# A nanobody against a DUF3343 protein, side chain by side chain

A phenylalanine sits on a helix of a DUF3343 domain-containing protein from Tissierellia, the only aromatic residue in the site explored here. Methionine, leucine and proline add more nonpolar surface, with acidic residues and lysines nearby.

The target sequence: MEESLLLTFESVNFTMMTEKKLLDKEISLRTIPTPREISNSCGLAIKMDYKYRQEIESLMQDLPIKALWKFIKNSDGENIAELLK

The starting binder, a 118-residue nanobody: EVQLQASGGGLVQPGGSLRLSCAASGITSRIANTSWYRQAPGKQREVVATITSSGNTFYQDSVEGRFTISRDMAKNTVYLQMNSLKPEDTAVYFCNARLADDPGGEYWGQGTQVTVSS

Numbering runs sequentially along each chain rather than following an antibody scheme. Every binding outcome and structure here was predicted, not measured. A script chose the substitutions and made them on the best design so far, called the template.

## The hydrophobic patch and its surroundings

Trial 1 made F58G in CDR2, where the phenylalanine lay against the target's F14, M17, K21, L63 and P64. The variant was predicted to bind far less avidly than the template. No reliable bound structure emerged, but glycine would presumably leave this largely hydrophobic patch uncovered.

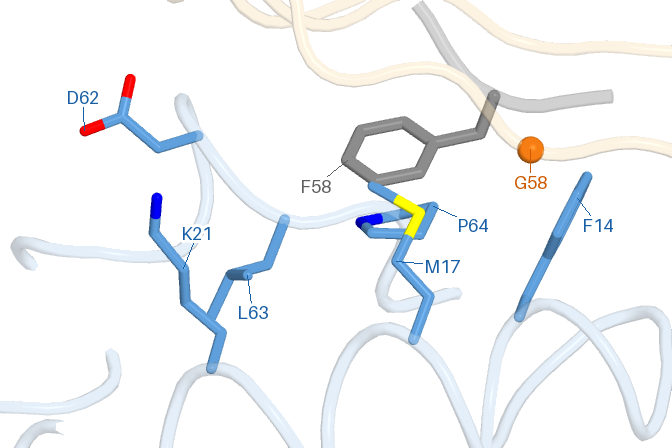
F58G, with the old side chain in gray, the new residue in orange and target residues F14, M17, K21, D62, L63 and P64 in blue. Each close-up shows one of several predicted models, with close polar atoms joined by dashes; the description keeps to bonds found in a majority of the models.

Trial 2 made A100E in CDR3, at an alanine that grazed the target's K85. Predicted binding ended up about the same. The glutamate also only brushed K85, forming no salt bridge despite its opposite charge.

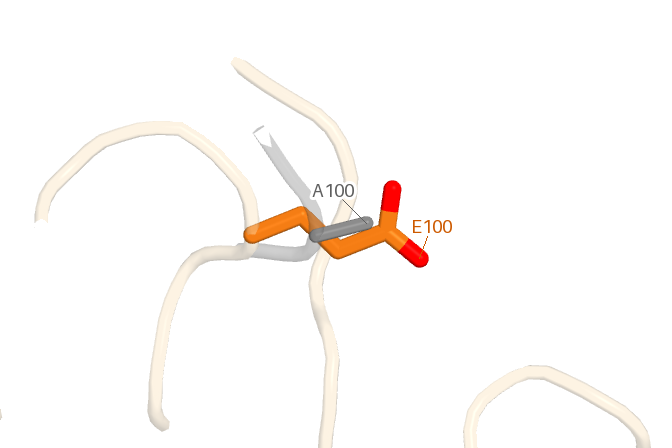
A100E, with no target residue near enough to draw.

Trial 3 made N33V in CDR1, where the asparagine lightly touched the target's M60, L63, P64 and I65. Carrying valine, the nanobody was expected to be a far weaker binder. Its placement was uncertain, and such faint original contacts hardly explained the loss.

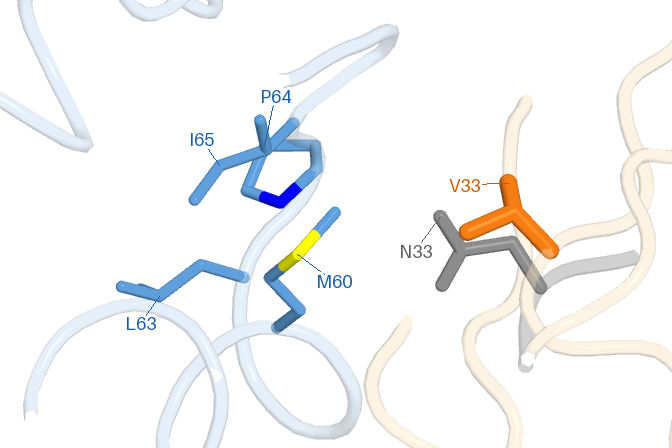
N33V beside target residues M60, L63, P64 and I65.

Trial 4 combined N33A and F58L, changing both that asparagine and the ring over the hydrophobic patch. Together they sharply lowered predicted affinity. No dependable complex was modelled, and the loss could not be assigned to either substitution alone.

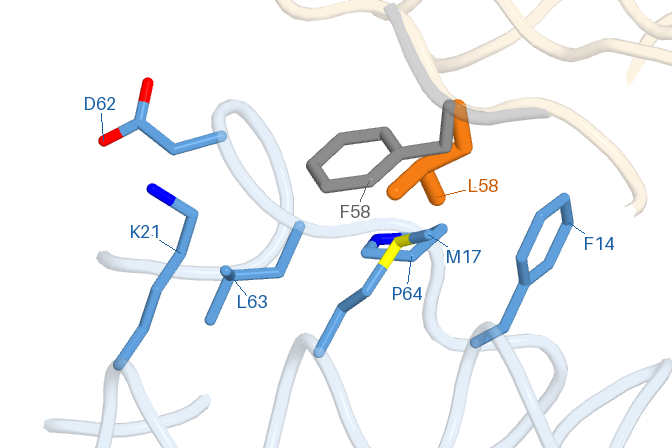
F58L, laid onto the earlier pose, near target residues F14, M17, L63 and P64.

## The edges of the interface

Trial 5 made G104R, at a CDR3 glycine with no lasting target contact. The variant was predicted to bind more avidly and became the template. Arginine found no steady partner either, so the contacts did not explain the gain.

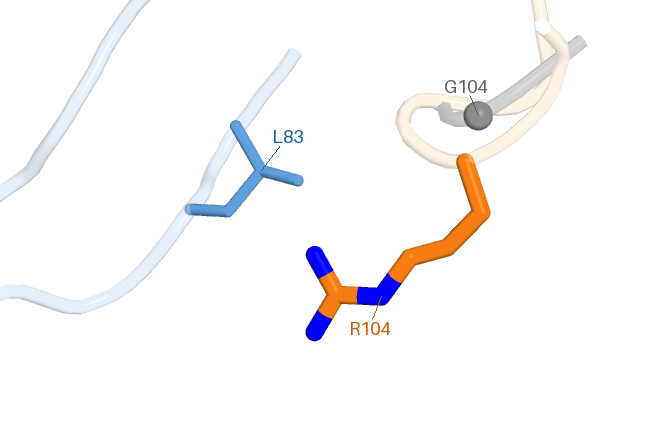
G104R with the target's L83.

Trial 6 paired A32S in CDR1 with Y59H in CDR2. The alanine had no consistent contact, while the tyrosine skimmed the target's N13, F14 and M17. The nanobody ended up with better predicted binding, and both substitutions were kept.

S32 remained unengaged and H59 brushed the target's F14 and M17. Next door, the binder's Q60 gained a hydrogen bond to the target's S11, and the binder's D61 gained packing and a backbone hydrogen bond with the target's N13. This stretch of framework may have settled closer, though neither substitution was tested alone.

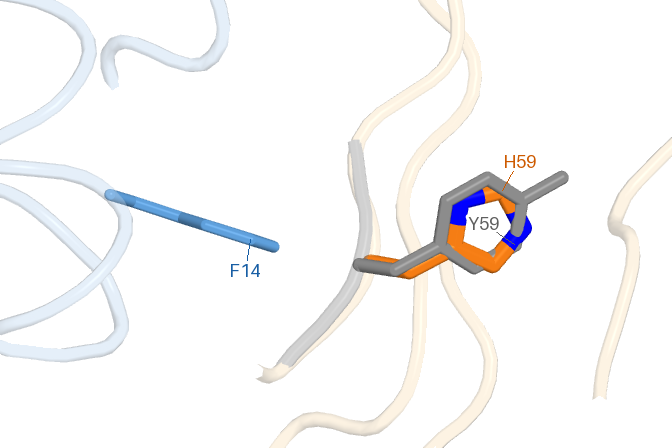
Y59H with the target's F14.

## CDR2 and CDR1 along the target's backbone

Trial 7 made F58Y, adding a hydroxyl to the ring that rested on the target's F14, K21, L63 and P64. The tyrosine variant was modelled as a weaker binder than the template. It kept those contacts, reached the target's M17 and hydrogen-bonded to the backbone of D62. Perhaps that bond did not repay the cost of stripping water from the hydroxyl.

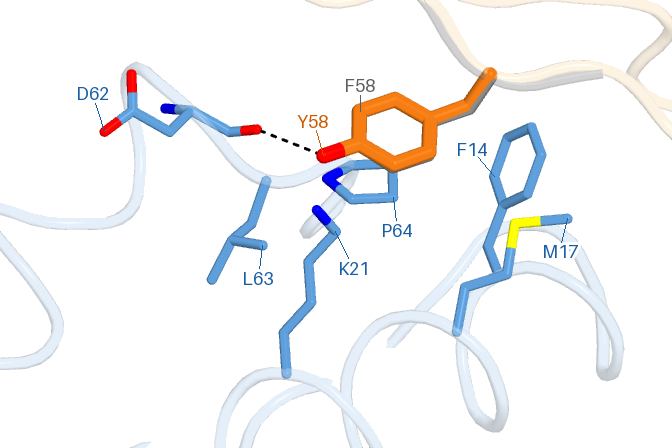
F58Y among target residues F14, M17, K21, D62, L63 and P64.

Trial 8 combined T52Y and S54A in CDR2. Both original residues hydrogen-bonded to the backbone of the target's Q61. T52 also leaned on the target's D62 and L63, while S54 touched Q61 and bonded to D62. The pair greatly reduced predicted affinity, and no trustworthy pose remained. Added bulk, lost hydrogen bonds or both could have been responsible.

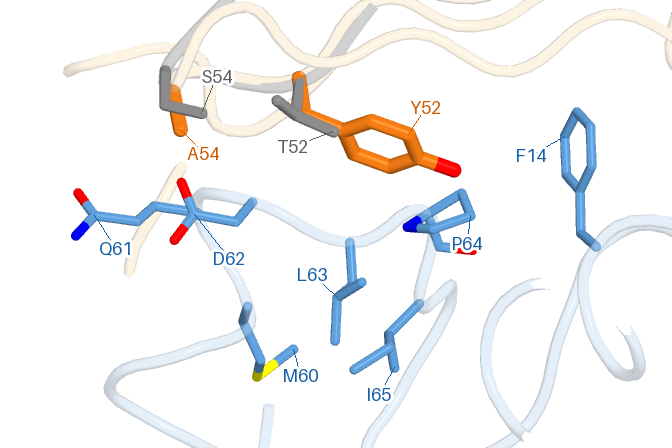
T52Y and S54A, laid onto the earlier pose, near the target's F14 and M60 through I65.

Trial 9 made T52S, removing a methyl group from the threonine beside the target's Q61, D62 and L63. The variant was expected to bind far less avidly than the template. Serine kept the Q61 bond and D62 contact but lost L63, and the binder's F58 left the target's K21. The methyl probably helped seat the loop against nonpolar surface.

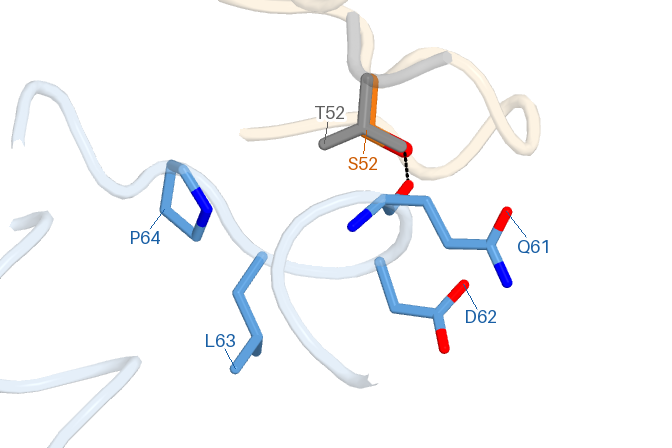
T52S beside target residues Q61, D62, L63 and P64.

Trial 10 made N33R, at an asparagine that now hydrogen-bonded to the backbone of the target's I65. Computed binding ended up far worse. Yet arginine bonded to the target's backbone at I65 and K66 and lay against K66, so the contacts offered no clear explanation.

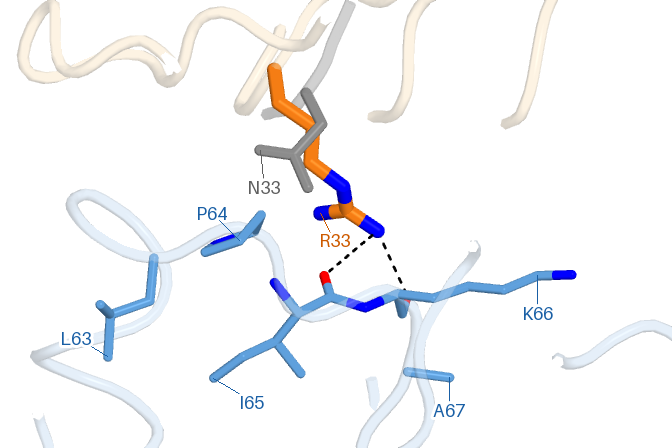
N33R alongside the target's L63 through A67.

Trial 11 made F58E, replacing the ring on the target's F14, K21, L63 and P64. With glutamate, the nanobody was predicted to be a far weaker binder. It could not be placed with confidence, plausibly because burying a carboxylate against hydrophobic side chains is costly.

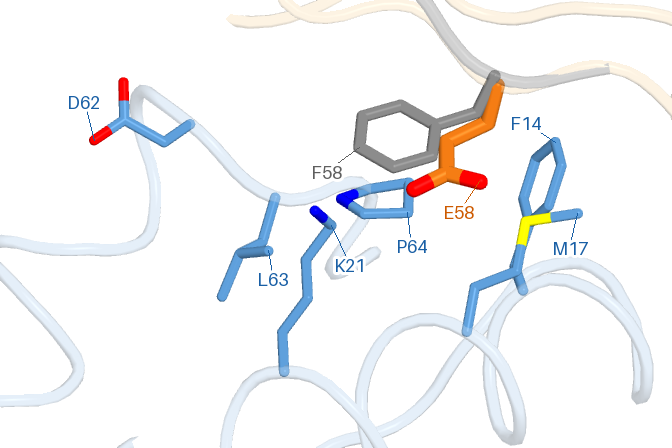
F58E, laid onto the earlier pose, near target residues F14, M17, K21, L63 and P64.

Trial 12 made S54N, at the serine bonded to the target's Q61 and D62. This left predicted affinity about unchanged. Asparagine kept the backbone-to-backbone bond with Q61 and a bond to D62, which the binder's N56 and F58 now also pressed against. Another small polar residue apparently served equally well.

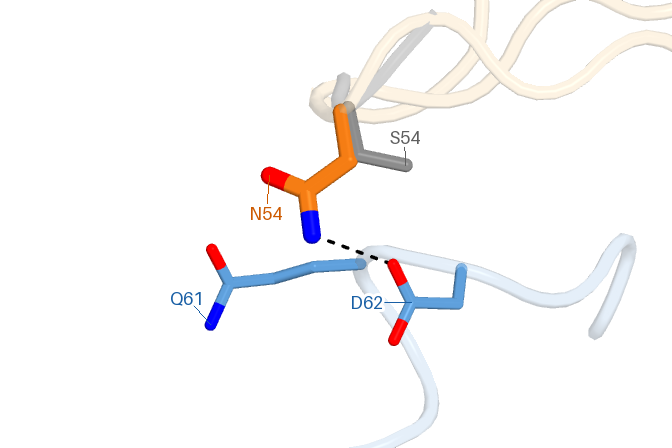
S54N with the target's Q61 and D62.

Trial 13 made N56D, at a CDR2 asparagine that hydrogen-bonded to the backbone of the target's D62. The variant was predicted to bind far less avidly than the template. That bond disappeared, as did the one from the binder's Q60 to the target's S11. Aspartate placed a negative charge beside D62, making repulsion the likely cause.

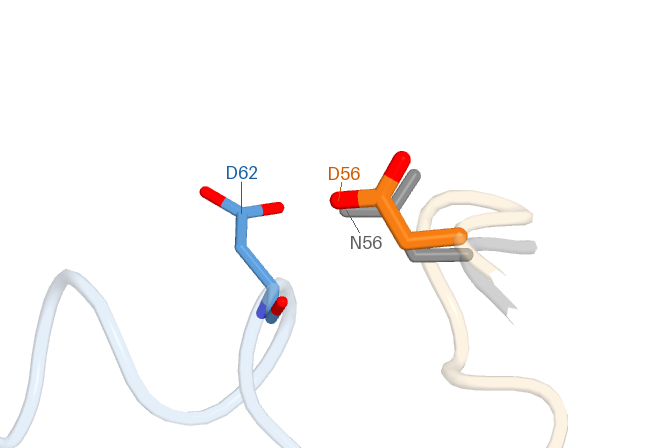
N56D with the target's D62.

## The surface between the target's F14 and K66

Trial 14 made S35W, at a CDR1 serine with no steady hold on the target. The nanobody ended up with better predicted binding, and this variant became the template. Tryptophan lay against the target's E10, F14, P64, I65 and K66, its broad ring probably filling space that serine had left empty.

Nearby, the binder's Y37 gained a hydrogen bond to the target's K66, while its T50 and F58 met the target's P64 and D62, respectively. In exchange, the binder lost N33's bond to the target's I65, F58's contact with K21 and D61's backbone bond to N13.

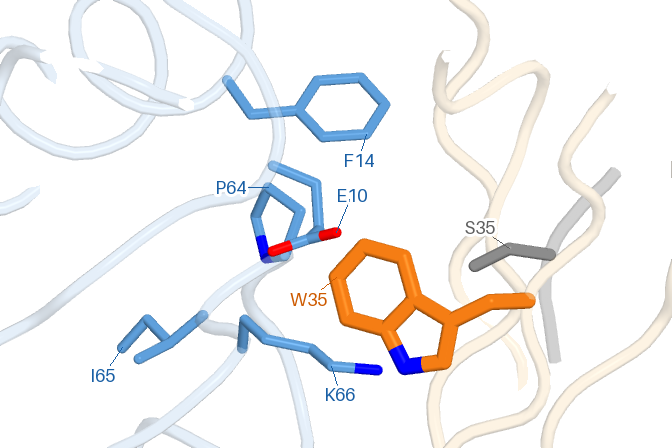
S35W among target residues E10, F14, P64, I65 and K66.

Trial 15 repeated N33R, with the asparagine now only grazing the target's M60, L63 and I65. Neither variant nor template was clearly the better predicted binder. Arginine again bonded to the target's backbone at I65 and K66, while CDR3 lost contacts along the target's L83 to K85. Since only S35W separated this trial from trial 10, tryptophan seemed to have made position 33 less critical.

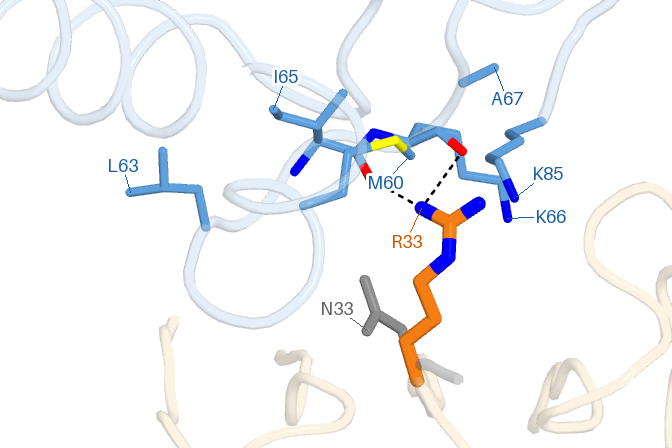
N33R near target residues M60, L63, I65, K66, A67 and K85.

## The CDR2 face and the target's terminal strand

Trial 16 made F58V, where the ring now covered the target's F14, M17, D62, L63 and P64. Valine lowered predicted affinity. It lost D62 and L63, and the binder's Q60 lost its bond to the target's S11. Though hydrophobic, valine was probably too small to span the patch.

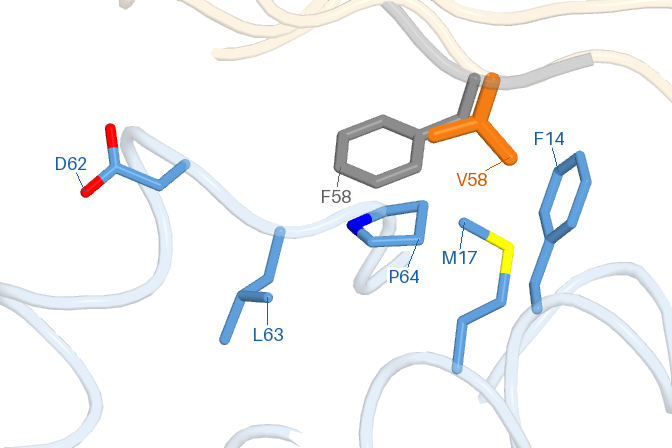
F58V with target residues F14, M17, D62, L63 and P64.

Trial 17 made P103D in CDR3, where proline rested on the target's L83, L84 and K85. The variant was expected to bind about as avidly as the template. Aspartate gave up the leucines and formed a salt bridge with K85. The binder's R98 gained a bond to the target's K66 backbone, while its A100 lost one to K85. These trades apparently cancelled out.

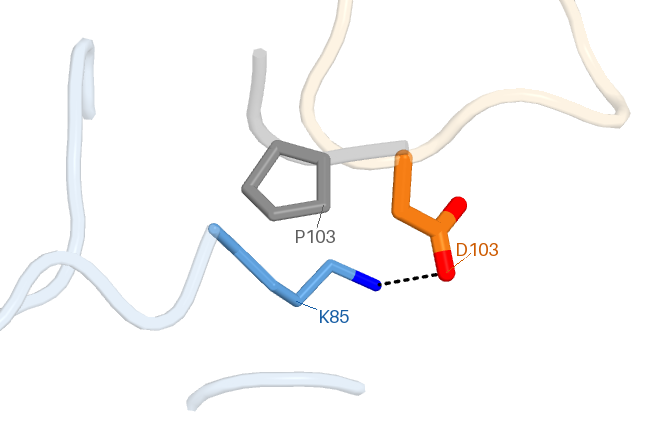
P103D beside the target's K85, with the old binder laid onto the new pose.

Trial 18 made N56I, again replacing the asparagine bonded to the backbone of the target's D62. Predicted binding ended up about as before. Isoleucine rested against D62 without that bond, suggesting that aspartate's problem had been its charge.

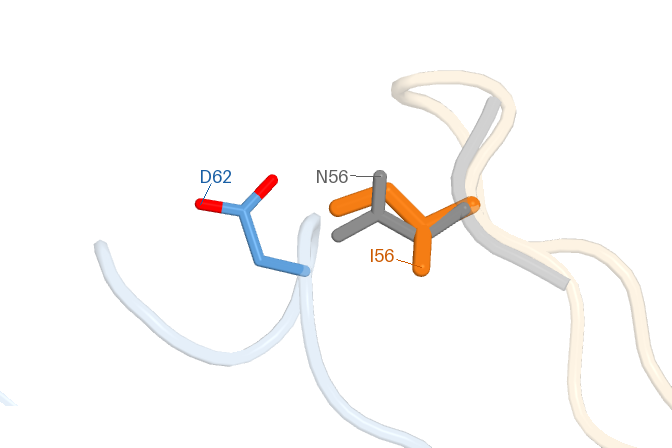
N56I with the target's D62.

## What this target wants

The best design was the template from trial 14, carrying A32S, S35W, Y59H and G104R. It had a confidently modelled interface and was predicted to bind far better than the starting nanobody.

Its sequence: EVQLQASGGGLVQPGGSLRLSCAASGITSRISNTWWYRQAPGKQREVVATITSSGNTFHQDSVEGRFTISRDMAKNTVYLQMNSLKPEDTAVYFCNARLADDPRGEYWGQGTQVTVSS

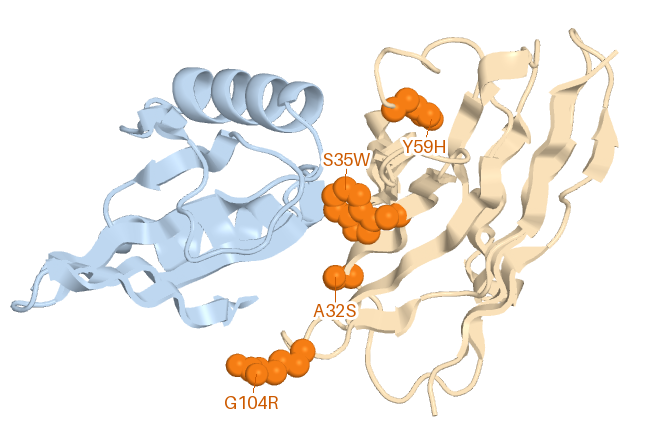
The final complex, with the target in pale blue, the binder in pale orange and the substituted side chains as orange spheres.

The predictions favored large aromatic side chains over the target's F14 and P64: tryptophan at binder position 35 and phenylalanine at 58. Along the target's Q61 to L63, they favored threonine at 52, serine or asparagine at 54, and an uncharged residue at 56. Position 103 accepted either proline packing or an aspartate salt bridge. Arginine at 104 and the S32 and H59 pair also improved predicted binding, despite little direct contact.

They argued against shrinking F58 or making it more polar, trimming T52 to serine, and placing an acid at 56 beside the target's D62. Asparagine remained the safest choice at binder position 33, where arginine was tolerated only once W35 was in place.